# Shaping a minibinder for a DUF4355 domain-containing protein

The target is a DUF4355 domain-containing protein.

Target sequence: MKTNNGQLTEEMMSDMQKYVENQPERTAAKLEAEIVDDKKARKEEKFKQKQAEKQRAKEEKFWNGMVTRKEAKGLVETLSRQSSEQVFEALREPVSTNIIANMALVEILVDKGIFTEEEYQQKFAEIASRQAQAKGDSNDEEAGTESGEAKEETQE

Starting binder sequence: SVIEEIKELKEEHDKELDELKKIAKSLEKQKDANEALVAAQEAAGAGADKEILSAIKANIESIKKAIKAANKAIDILEKKDEPKEKILEFVN

Modelled complex:
């Protein structure tokens, strides 16, 4: 077992999760027992409200005793940094390899005359423009987004 | 406010997760397209260009690795999502 959390925020996150997971079970069991014991049914609503207030007070005491809002921001920032670092490490080499493999394929196709570099760049810009319009606003009222059927950019 | 800053961090997390899912789907489509190109080259028989076929196959293998990496990144972000959501609910 390694206690490699070296960071205060990781310990606090573990404590918060454990606290939350334990509260519903104990609260439900206590509520059930009191309902059975009391049995006066007509006060059930008041009893349920009292249990909800008790649970809320426990959560407020936990947050007030351990974490301010500034500390909560620090915890979220730490989690975000950790996930960003792990995502970057997972993606770095596979993405770079894919970029290189794609470049090699395109260069081989150009070298063999399947298309020219200019044809490739023109097609790339065309696709990039279509994707930018799809993300922008919904549509161009001139139906410009679907003018691919008609001839469009025939200059140069 | 501090609460608004935490909310913005959570929204960036959700946006990043969404983008990774879109990237994984795009990589799957790219893989399928390259596999169709392999099938077309092999159907050409003796007319197939071995260098082109080899480059397409190398591209497919790199895409498969990128898909695995994207799925791992999605898993990392999903694992971190619950703690962030609970913190935001508590301070809100």
């Amino acid at each position: 077992m390694k206690t490699n959390n070296g960071q205060l925020t990781e310990e606090m996150m573990s404590d918060m999760q454990k606290y939350v997971e334990n509260q519903p079970e104990r609260t439900a069991a206590k509520l059930e027992a009191e309902i059975v014991d009391d049995k006066k049914a007509r006060k059930e609503e008041k009893f349920k409200q009292k249990q909800a207030e008790k649970q809320r007070a426990k959560e407020e005491k936990f947050w007030n005793g351990m974490v301010t809002r500034k500390e909560a921001k620090g915890l979220v920032e730490t989690l975000s940094r950790q996930s960003s670092e792990q995502v970057f490490e997972a993606l770095r080499e596979p993405v770079s390899t894919n970029i290189i493999a794609n470049m090699a394929l395109v260069e081989i196709l150009v070298d063999k005359g399947i298309f020219t570099e200019e044809e490739y760049q023109q097609k790339f810009a065309e696709i990039a423009s279509r994707q930018a319009q799809a993300k922008g606003d919904s549509n161009d009222e001139e139906a410009g987004t679907e003018s691919g059927e008609a001839k469009e950019e025939t200059q140069e | 406010s501090v609460i608004e800053e935490i909310k913005e961090l959570k929204e960036e997390h959700d946006k990043e997760l969404d983008e990774l899912k879109k990237i994984a789907k795009s990589l799957e489509k790219q893989k399928d397209a390259n596999e169709a190109l392999v099938a077309a080259q092999e159907a050409a028989g003796a007319g197939a260009d071995k260098e082109i076929l080899s480059a397409i196959k190398a591209n497919i293998e790199s895409i498969k690795k990128a898909i695995k990496a994207a799925n791992k990144a999605i898993d990392i972000l999903e694992k971190k999502d619950e703690p962030k959501e609970k913190i935001l609910e508590f301070v809100n």

All structures and outcomes here come from computational predictions of the binding interface, not from measurements.

## The middle of the binder's second helix

Would the A66V variant outcompete the starting design for the target?

Prediction: Yes, plausibly it would. In the binder's second helix, A66 only grazes target P94, whereas valine packs against target P94, V95 and N98. Its branched, nonpolar side chain probably fills space that alanine leaves empty. Binder N59 also gains a hydrogen bond to target N102, although binder K72 and A73 lose contact with target A90 and L91, respectively. A66V is carried forward.

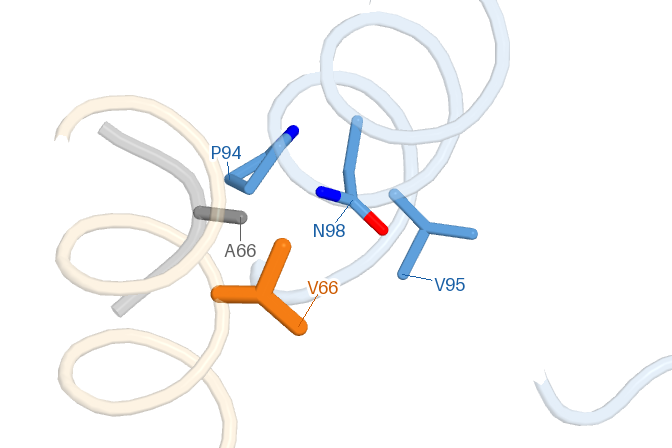
A66V beside target P94, V95 and N98, with the old side chain in gray, the new one in orange and target residues in blue. Throughout, dashed lines are the polar contacts of just the one model drawn; a bond that most other predictions lack is treated as absent in the text.

Is the variant with A69M and V91D a stronger or a weaker binder than the best design so far?

Prediction: A far weaker one. Binder A69 lies against target L91 and P94, while binder V91 packs against target R69 and makes a backbone hydrogen bond to it. The variant has no reliable placement on the target. Methionine may be too large for alanine's space, or aspartate may be a poor substitute for valine's nonpolar surface. Neither mutation is kept.

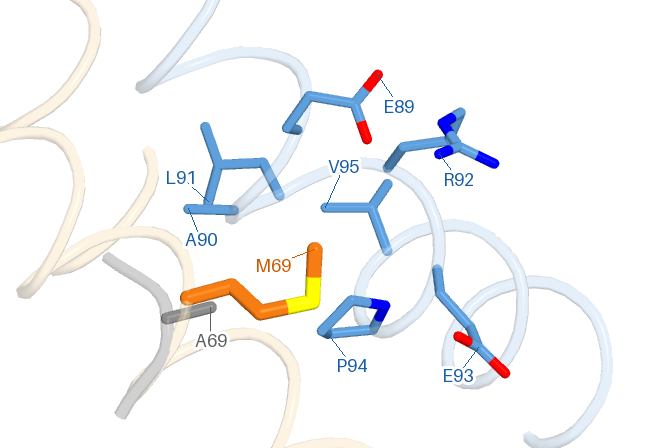
A69M laid onto the earlier design's pose, near target A90, L91 and P94.

## The first helix and the ends of the second

Where does the K15R variant land relative to the best design so far?

Prediction: On par. Position 15 in the binder's first helix makes no lasting target contact as lysine or arginine, and the positive charge is preserved. Binder N59 loses its packing against target L105 at no evident cost. K15 stays.

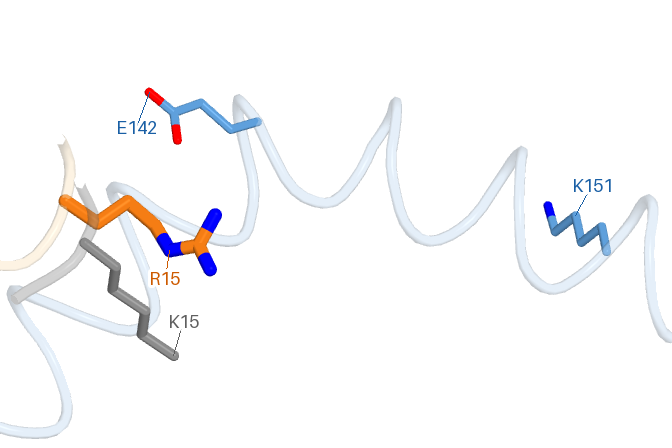
K15R with target E142 and K151.

Does binding survive K15Q and I87Y intact?

Prediction: No, it is expected to weaken. Binder I87, near the end of the second helix, nestles against target W63, A72 and V76; tyrosine keeps only A72. Binder K80 also loses its packing against target L79 and its hydrogen bond to target Q82. Position 15 still has no steady contact, so a poor fit of the large aromatic ring is the likelier cause, though the pair cannot establish that. Both mutations are dropped.

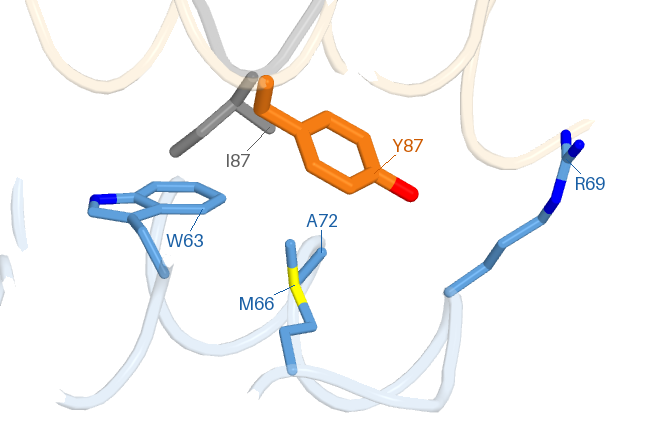
I87Y near target W63, M66, R69 and A72, with the old binder laid onto the new pose.

Would the variant with A73V and F90V outcompete the best design so far?

Prediction: No, plausibly it would lose. Both binder positions keep their partners, target V87 for 73 and target W63 for 90. Elsewhere the binder gains a hydrogen bond to target Q86, but loses the one to target N102, along with the packing of its A69 against target L91 and its I76 against target S83. Adding bulk at one site and removing it at another may alter how the helix sits. The pair is not kept.

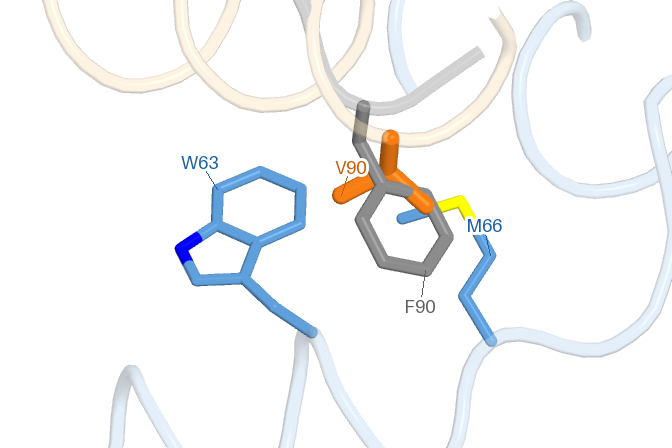
F90V beside target W63 and M66.

Do K15E and I87H together make a stronger or a weaker binder than the best design so far?

Prediction: A weaker one. Binder position 15 remains without a steady partner. Histidine at 87 touches target L75 and V76 but gives up W63 and A72, and binder K80 again loses its hydrogen bond to target Q82. A polar ring may suit this largely nonpolar patch less well than isoleucine, although the charge reversal at 15 could contribute. Neither mutation is adopted.

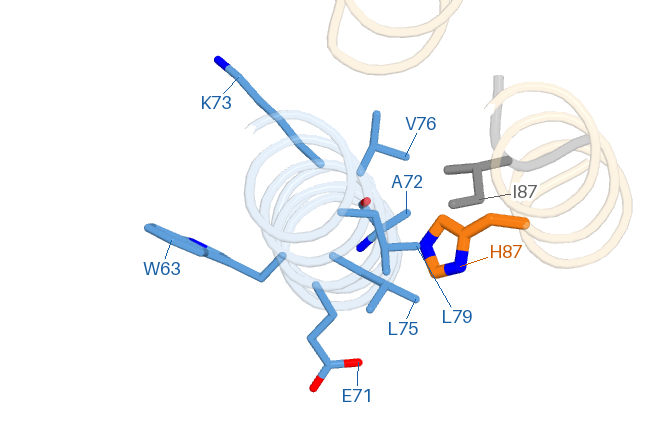
I87H among target W63, A72, L75 and V76.

Where does the variant with A55M and L77I land against the best design so far?

Prediction: Far below it. Toward opposite ends of the binder's second helix, A55 rests on target L105 and L77 on target V87. With both mutated, the modelled complex is too uncertain for new contacts to be read. Methionine may crowd a close contact, or isoleucine, which branches nearer the backbone than leucine, may fit badly. A55 and L77 stay.

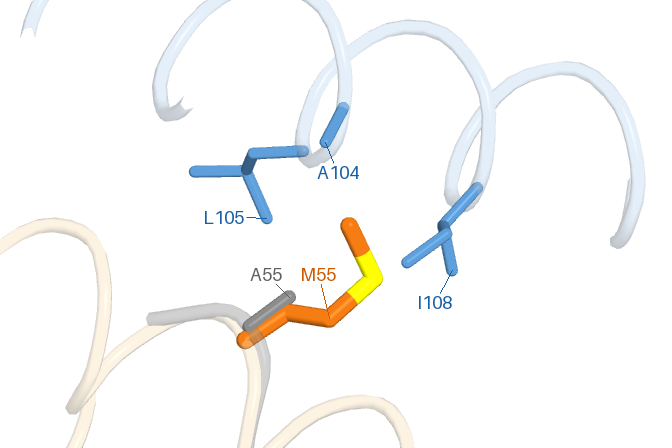
A55M laid onto the earlier design's pose, near target A104, L105 and I108.

Does binding withstand A69L and A73V?

Prediction: No, it is expected to weaken sharply. Binder A69 meets target L91 and P94, and binder A73 meets target V87; with both enlarged, no dependable binding arrangement emerges. The earlier variant containing A73V keeps a defined interface, whereas both variants that enlarge A69 lose it. This suggests little room at 69, though no variant changes that position alone. Both alanines stay.

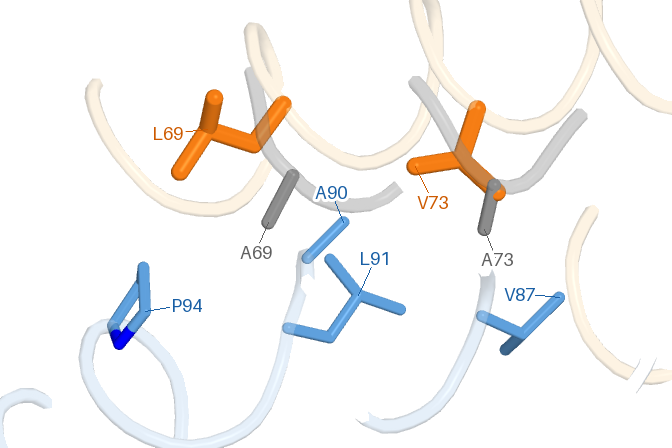
A69L and A73V with target V87, A90, L91 and P94.

Would the variant with V2A and Q30A outcompete the best design so far?

Prediction: No, plausibly it would lose by a wide margin. Binder V2, at the start of the first helix, packs against target R69 and K73, whose long side chains offer nonpolar surface as well as charge. Alanine reaches only R69, and binder A69 also loses target L91. The lost packing may matter, but Q30A cannot be excused simply because binder position 30 has no steady contact before or after. Both are dropped.

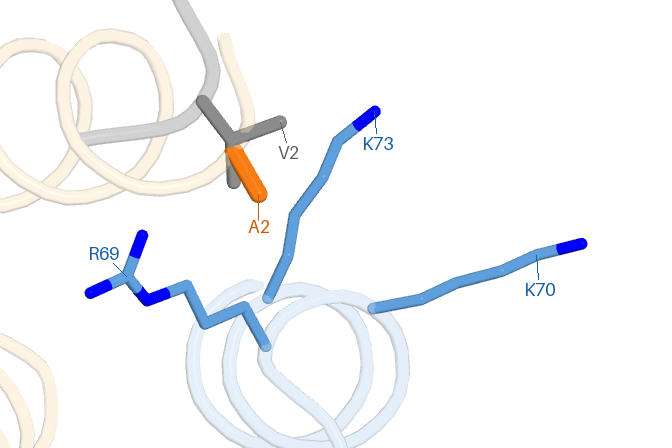
V2A beside target R69, K70 and K73.

Is the variant with K80R and I87L a stronger or a weaker binder than the best design so far?

Prediction: A weaker one. Arginine at binder position 80 keeps lysine's packing against target L79 and S83 but lacks its hydrogen bond to Q82. Leucine at 87 keeps target A72 and trades W63 and V76 for F62. Both mutations preserve chemical character, so side-chain shape probably matters at one or both sites. Neither is kept.

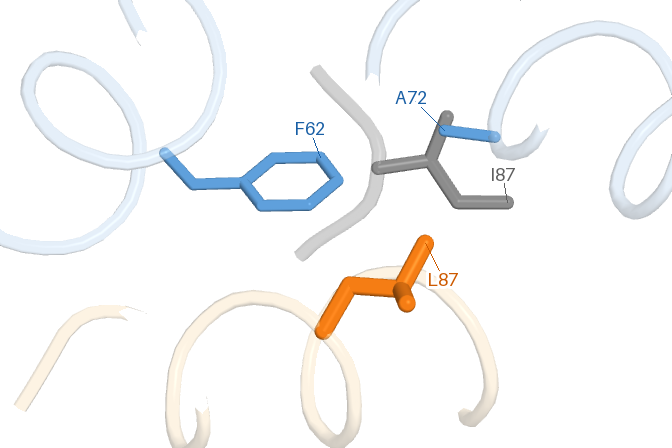
I87L near target F62 and A72, with the old binder laid onto the new pose.

Where does the Q30H variant land relative to the best design so far?

Prediction: Below it. Neither glutamine nor histidine at this site in the binder's first helix holds a steady target contact, so the contacts do not explain the loss. The result does suggest that position 30 could share responsibility for the decline with V2A and Q30A. Q30 stays.

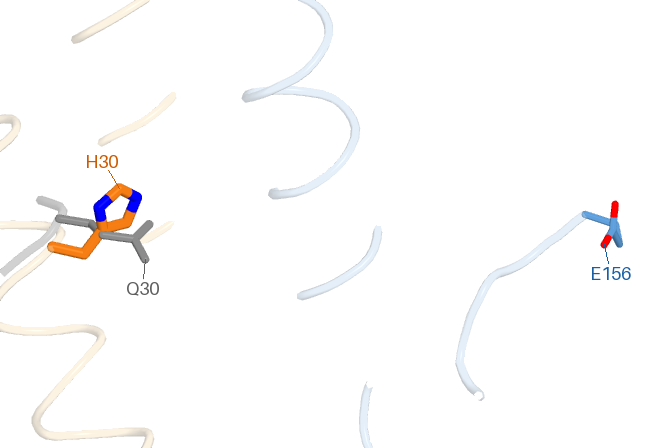
Q30H with target E156.

## Polar contacts along the second helix and the loop

Does binding survive I76V and K80R intact?

Prediction: No, the modelled binding weakens. Binder I76 packs against target S83 and Q86, while the shorter valine reaches only Q86. Arginine at 80 hydrogen-bonds to target Q82 and Q86 but gives up lysine's packing against L79 and S83. Binder N59 adds a hydrogen bond to target N98. The added polar contacts apparently fail to make up for the lost packing, and the pair is dropped.

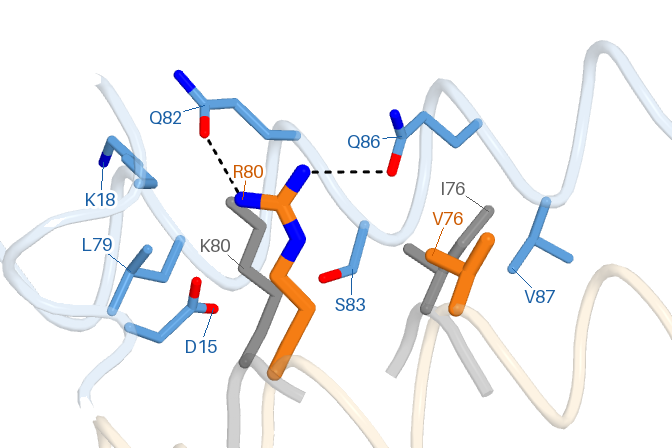
K80R and I76V near target L79, Q82, S83 and Q86.

Would the variant with I23Q and D49A outcompete the best design so far?

Prediction: No, plausibly it would lose. D49, in the binder's loop, forms a salt bridge with target K112; alanine still touches that lysine but cannot pair with its charge. Nearby, binder I52 loses target I114. Binder position 23 has no steady target contact either way, though polar glutamine could disturb packing between the binder's helices. Either mutation may contribute, and neither is kept.

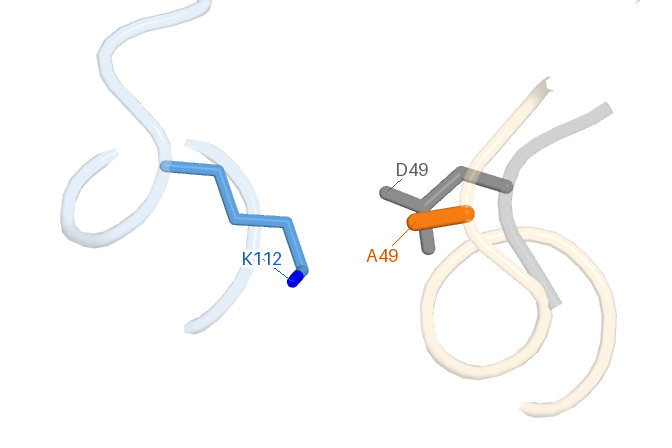
D49A beside target K112.

Do S62T and K80A together make a stronger or a weaker binder than the best design so far?

Prediction: A stronger one. Threonine at binder position 62 preserves serine's packing against target T97 and N98 and its hydrogen bond to N98, and with its extra methyl group it also reaches A101. Alanine at 80 gives up target L79 and Q82 and only brushes S83. The added packing is a plausible source of the gain, but alanine also favors helix formation, and the two effects are not separated. Both mutations are carried forward alongside A66V.

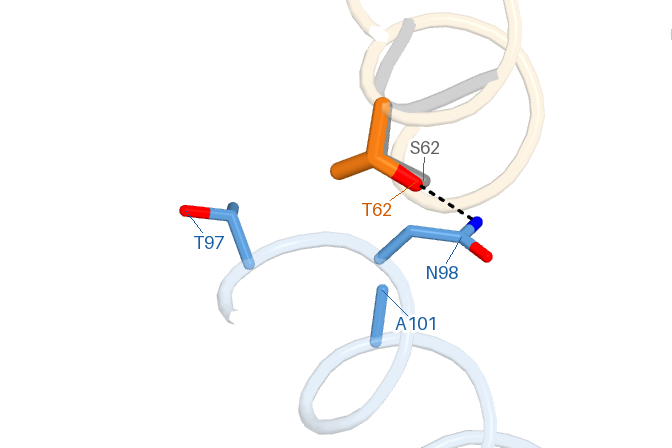
S62T near target T97, N98 and A101, with the old binder laid onto the new pose.

## The margins of the interface

Where does the variant with I23L and L27Y land relative to the best design so far?

Prediction: On par. Neither of these first-helix binder residues has a steady target contact beforehand. Leucine at 23 still has none, and tyrosine at 27 only skims target N98. The binder shifts and its L20 meets target V87, but these contacts seem to bring no net benefit. The pair is not adopted.

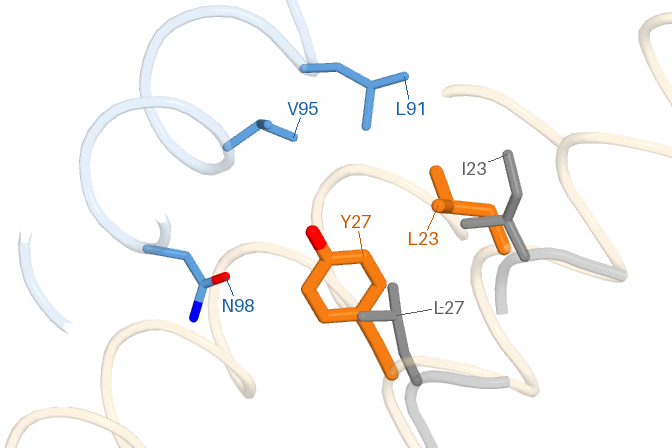
L27Y and I23L with target L91, V95 and N98.

Does binding survive F90P intact?

Prediction: No, it is expected to weaken. In the best design so far, binder F90 no longer has a steady target contact, and proline makes none. However, proline lacks the backbone NH used in helical hydrogen bonds and may distort the end of the second helix. Consistent with this, the binder moves: its K84 loses packing against target L79 and S80, and its I87 loses target V76. F90 stays.

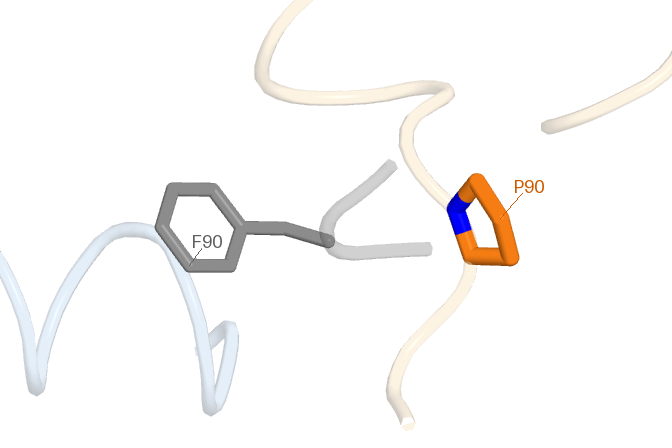
F90P with the old binder laid onto the new pose and no target residue close enough to draw.

Would the S26A variant outcompete the best design so far?

Prediction: Plausibly not; they look evenly matched. Position 26 in the binder's first helix has no lasting target contact with or without its hydroxyl group. The binder settles differently and its I87 picks up target L75, without an evident advantage. S26 stays.

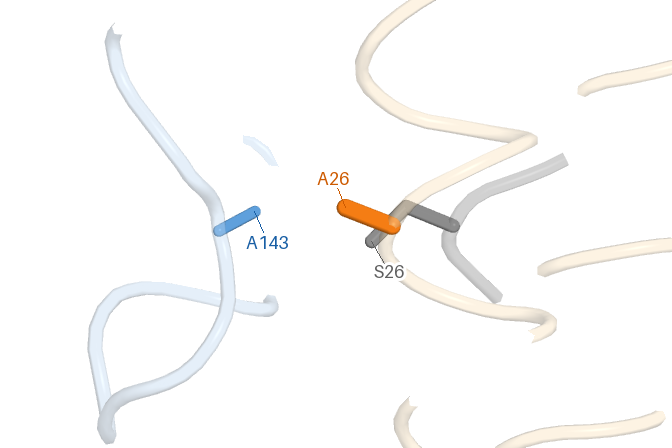
S26A with target A143.

## The interface as a whole

The best design overall carries S62T, A66V and K80A. It is predicted to bind better than the starting design, and its interface is modelled with confidence.

Final binder sequence: SVIEEIKELKEEHDKELDELKKIAKSLEKQKDANEALVAAQEAAGAGADKEILSAIKANIETIKKVIKAANKAIDILEKADEPKEKILEFVN

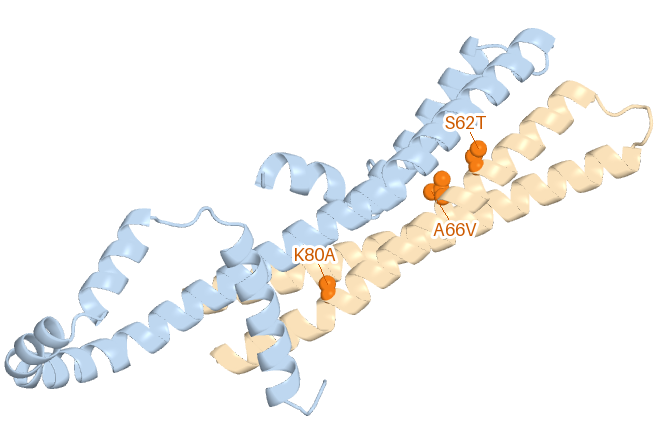
The final complex, with the target in pale blue, the binder in pale orange and the side chains that differ from the start as orange spheres.

The predictions favor a binder whose second helix lies closely along the target's helical surface. In the middle, they favor modestly sized, branched side chains: valine at 66 against target P94, V95 and N98, and threonine at 62, which hydrogen-bonds to target N98 while reaching A101. Only A66V shows its benefit alone, since S62T arrives with alanine at 80. Next to them, binder N59 supplies an amide for hydrogen bonds to target N98 and N102.

At one end of the interface, the favored design pairs acidic binder D49 and E51 with target K112 and sets nonpolar binder I52 and I56 against target L109 and L105, respectively. At the other, binder V2 packs against target R69 and K73, binder E5 forms a salt bridge with that lysine, and binder I87 covers target A72 and V76.

The predictions also favor keeping alanine at binder positions 55, 69 and 73, isoleucine at 76 and 87, and leucine at 77. Variants with tyrosine, histidine or leucine at 87, arginine at 80, or alanine at 2 or 49 all fare worse, although each of these lessons rests on paired mutations. Single mutations argue against proline at 90 and histidine at 30, showing that a binder position can affect predicted binding without steadily touching the target.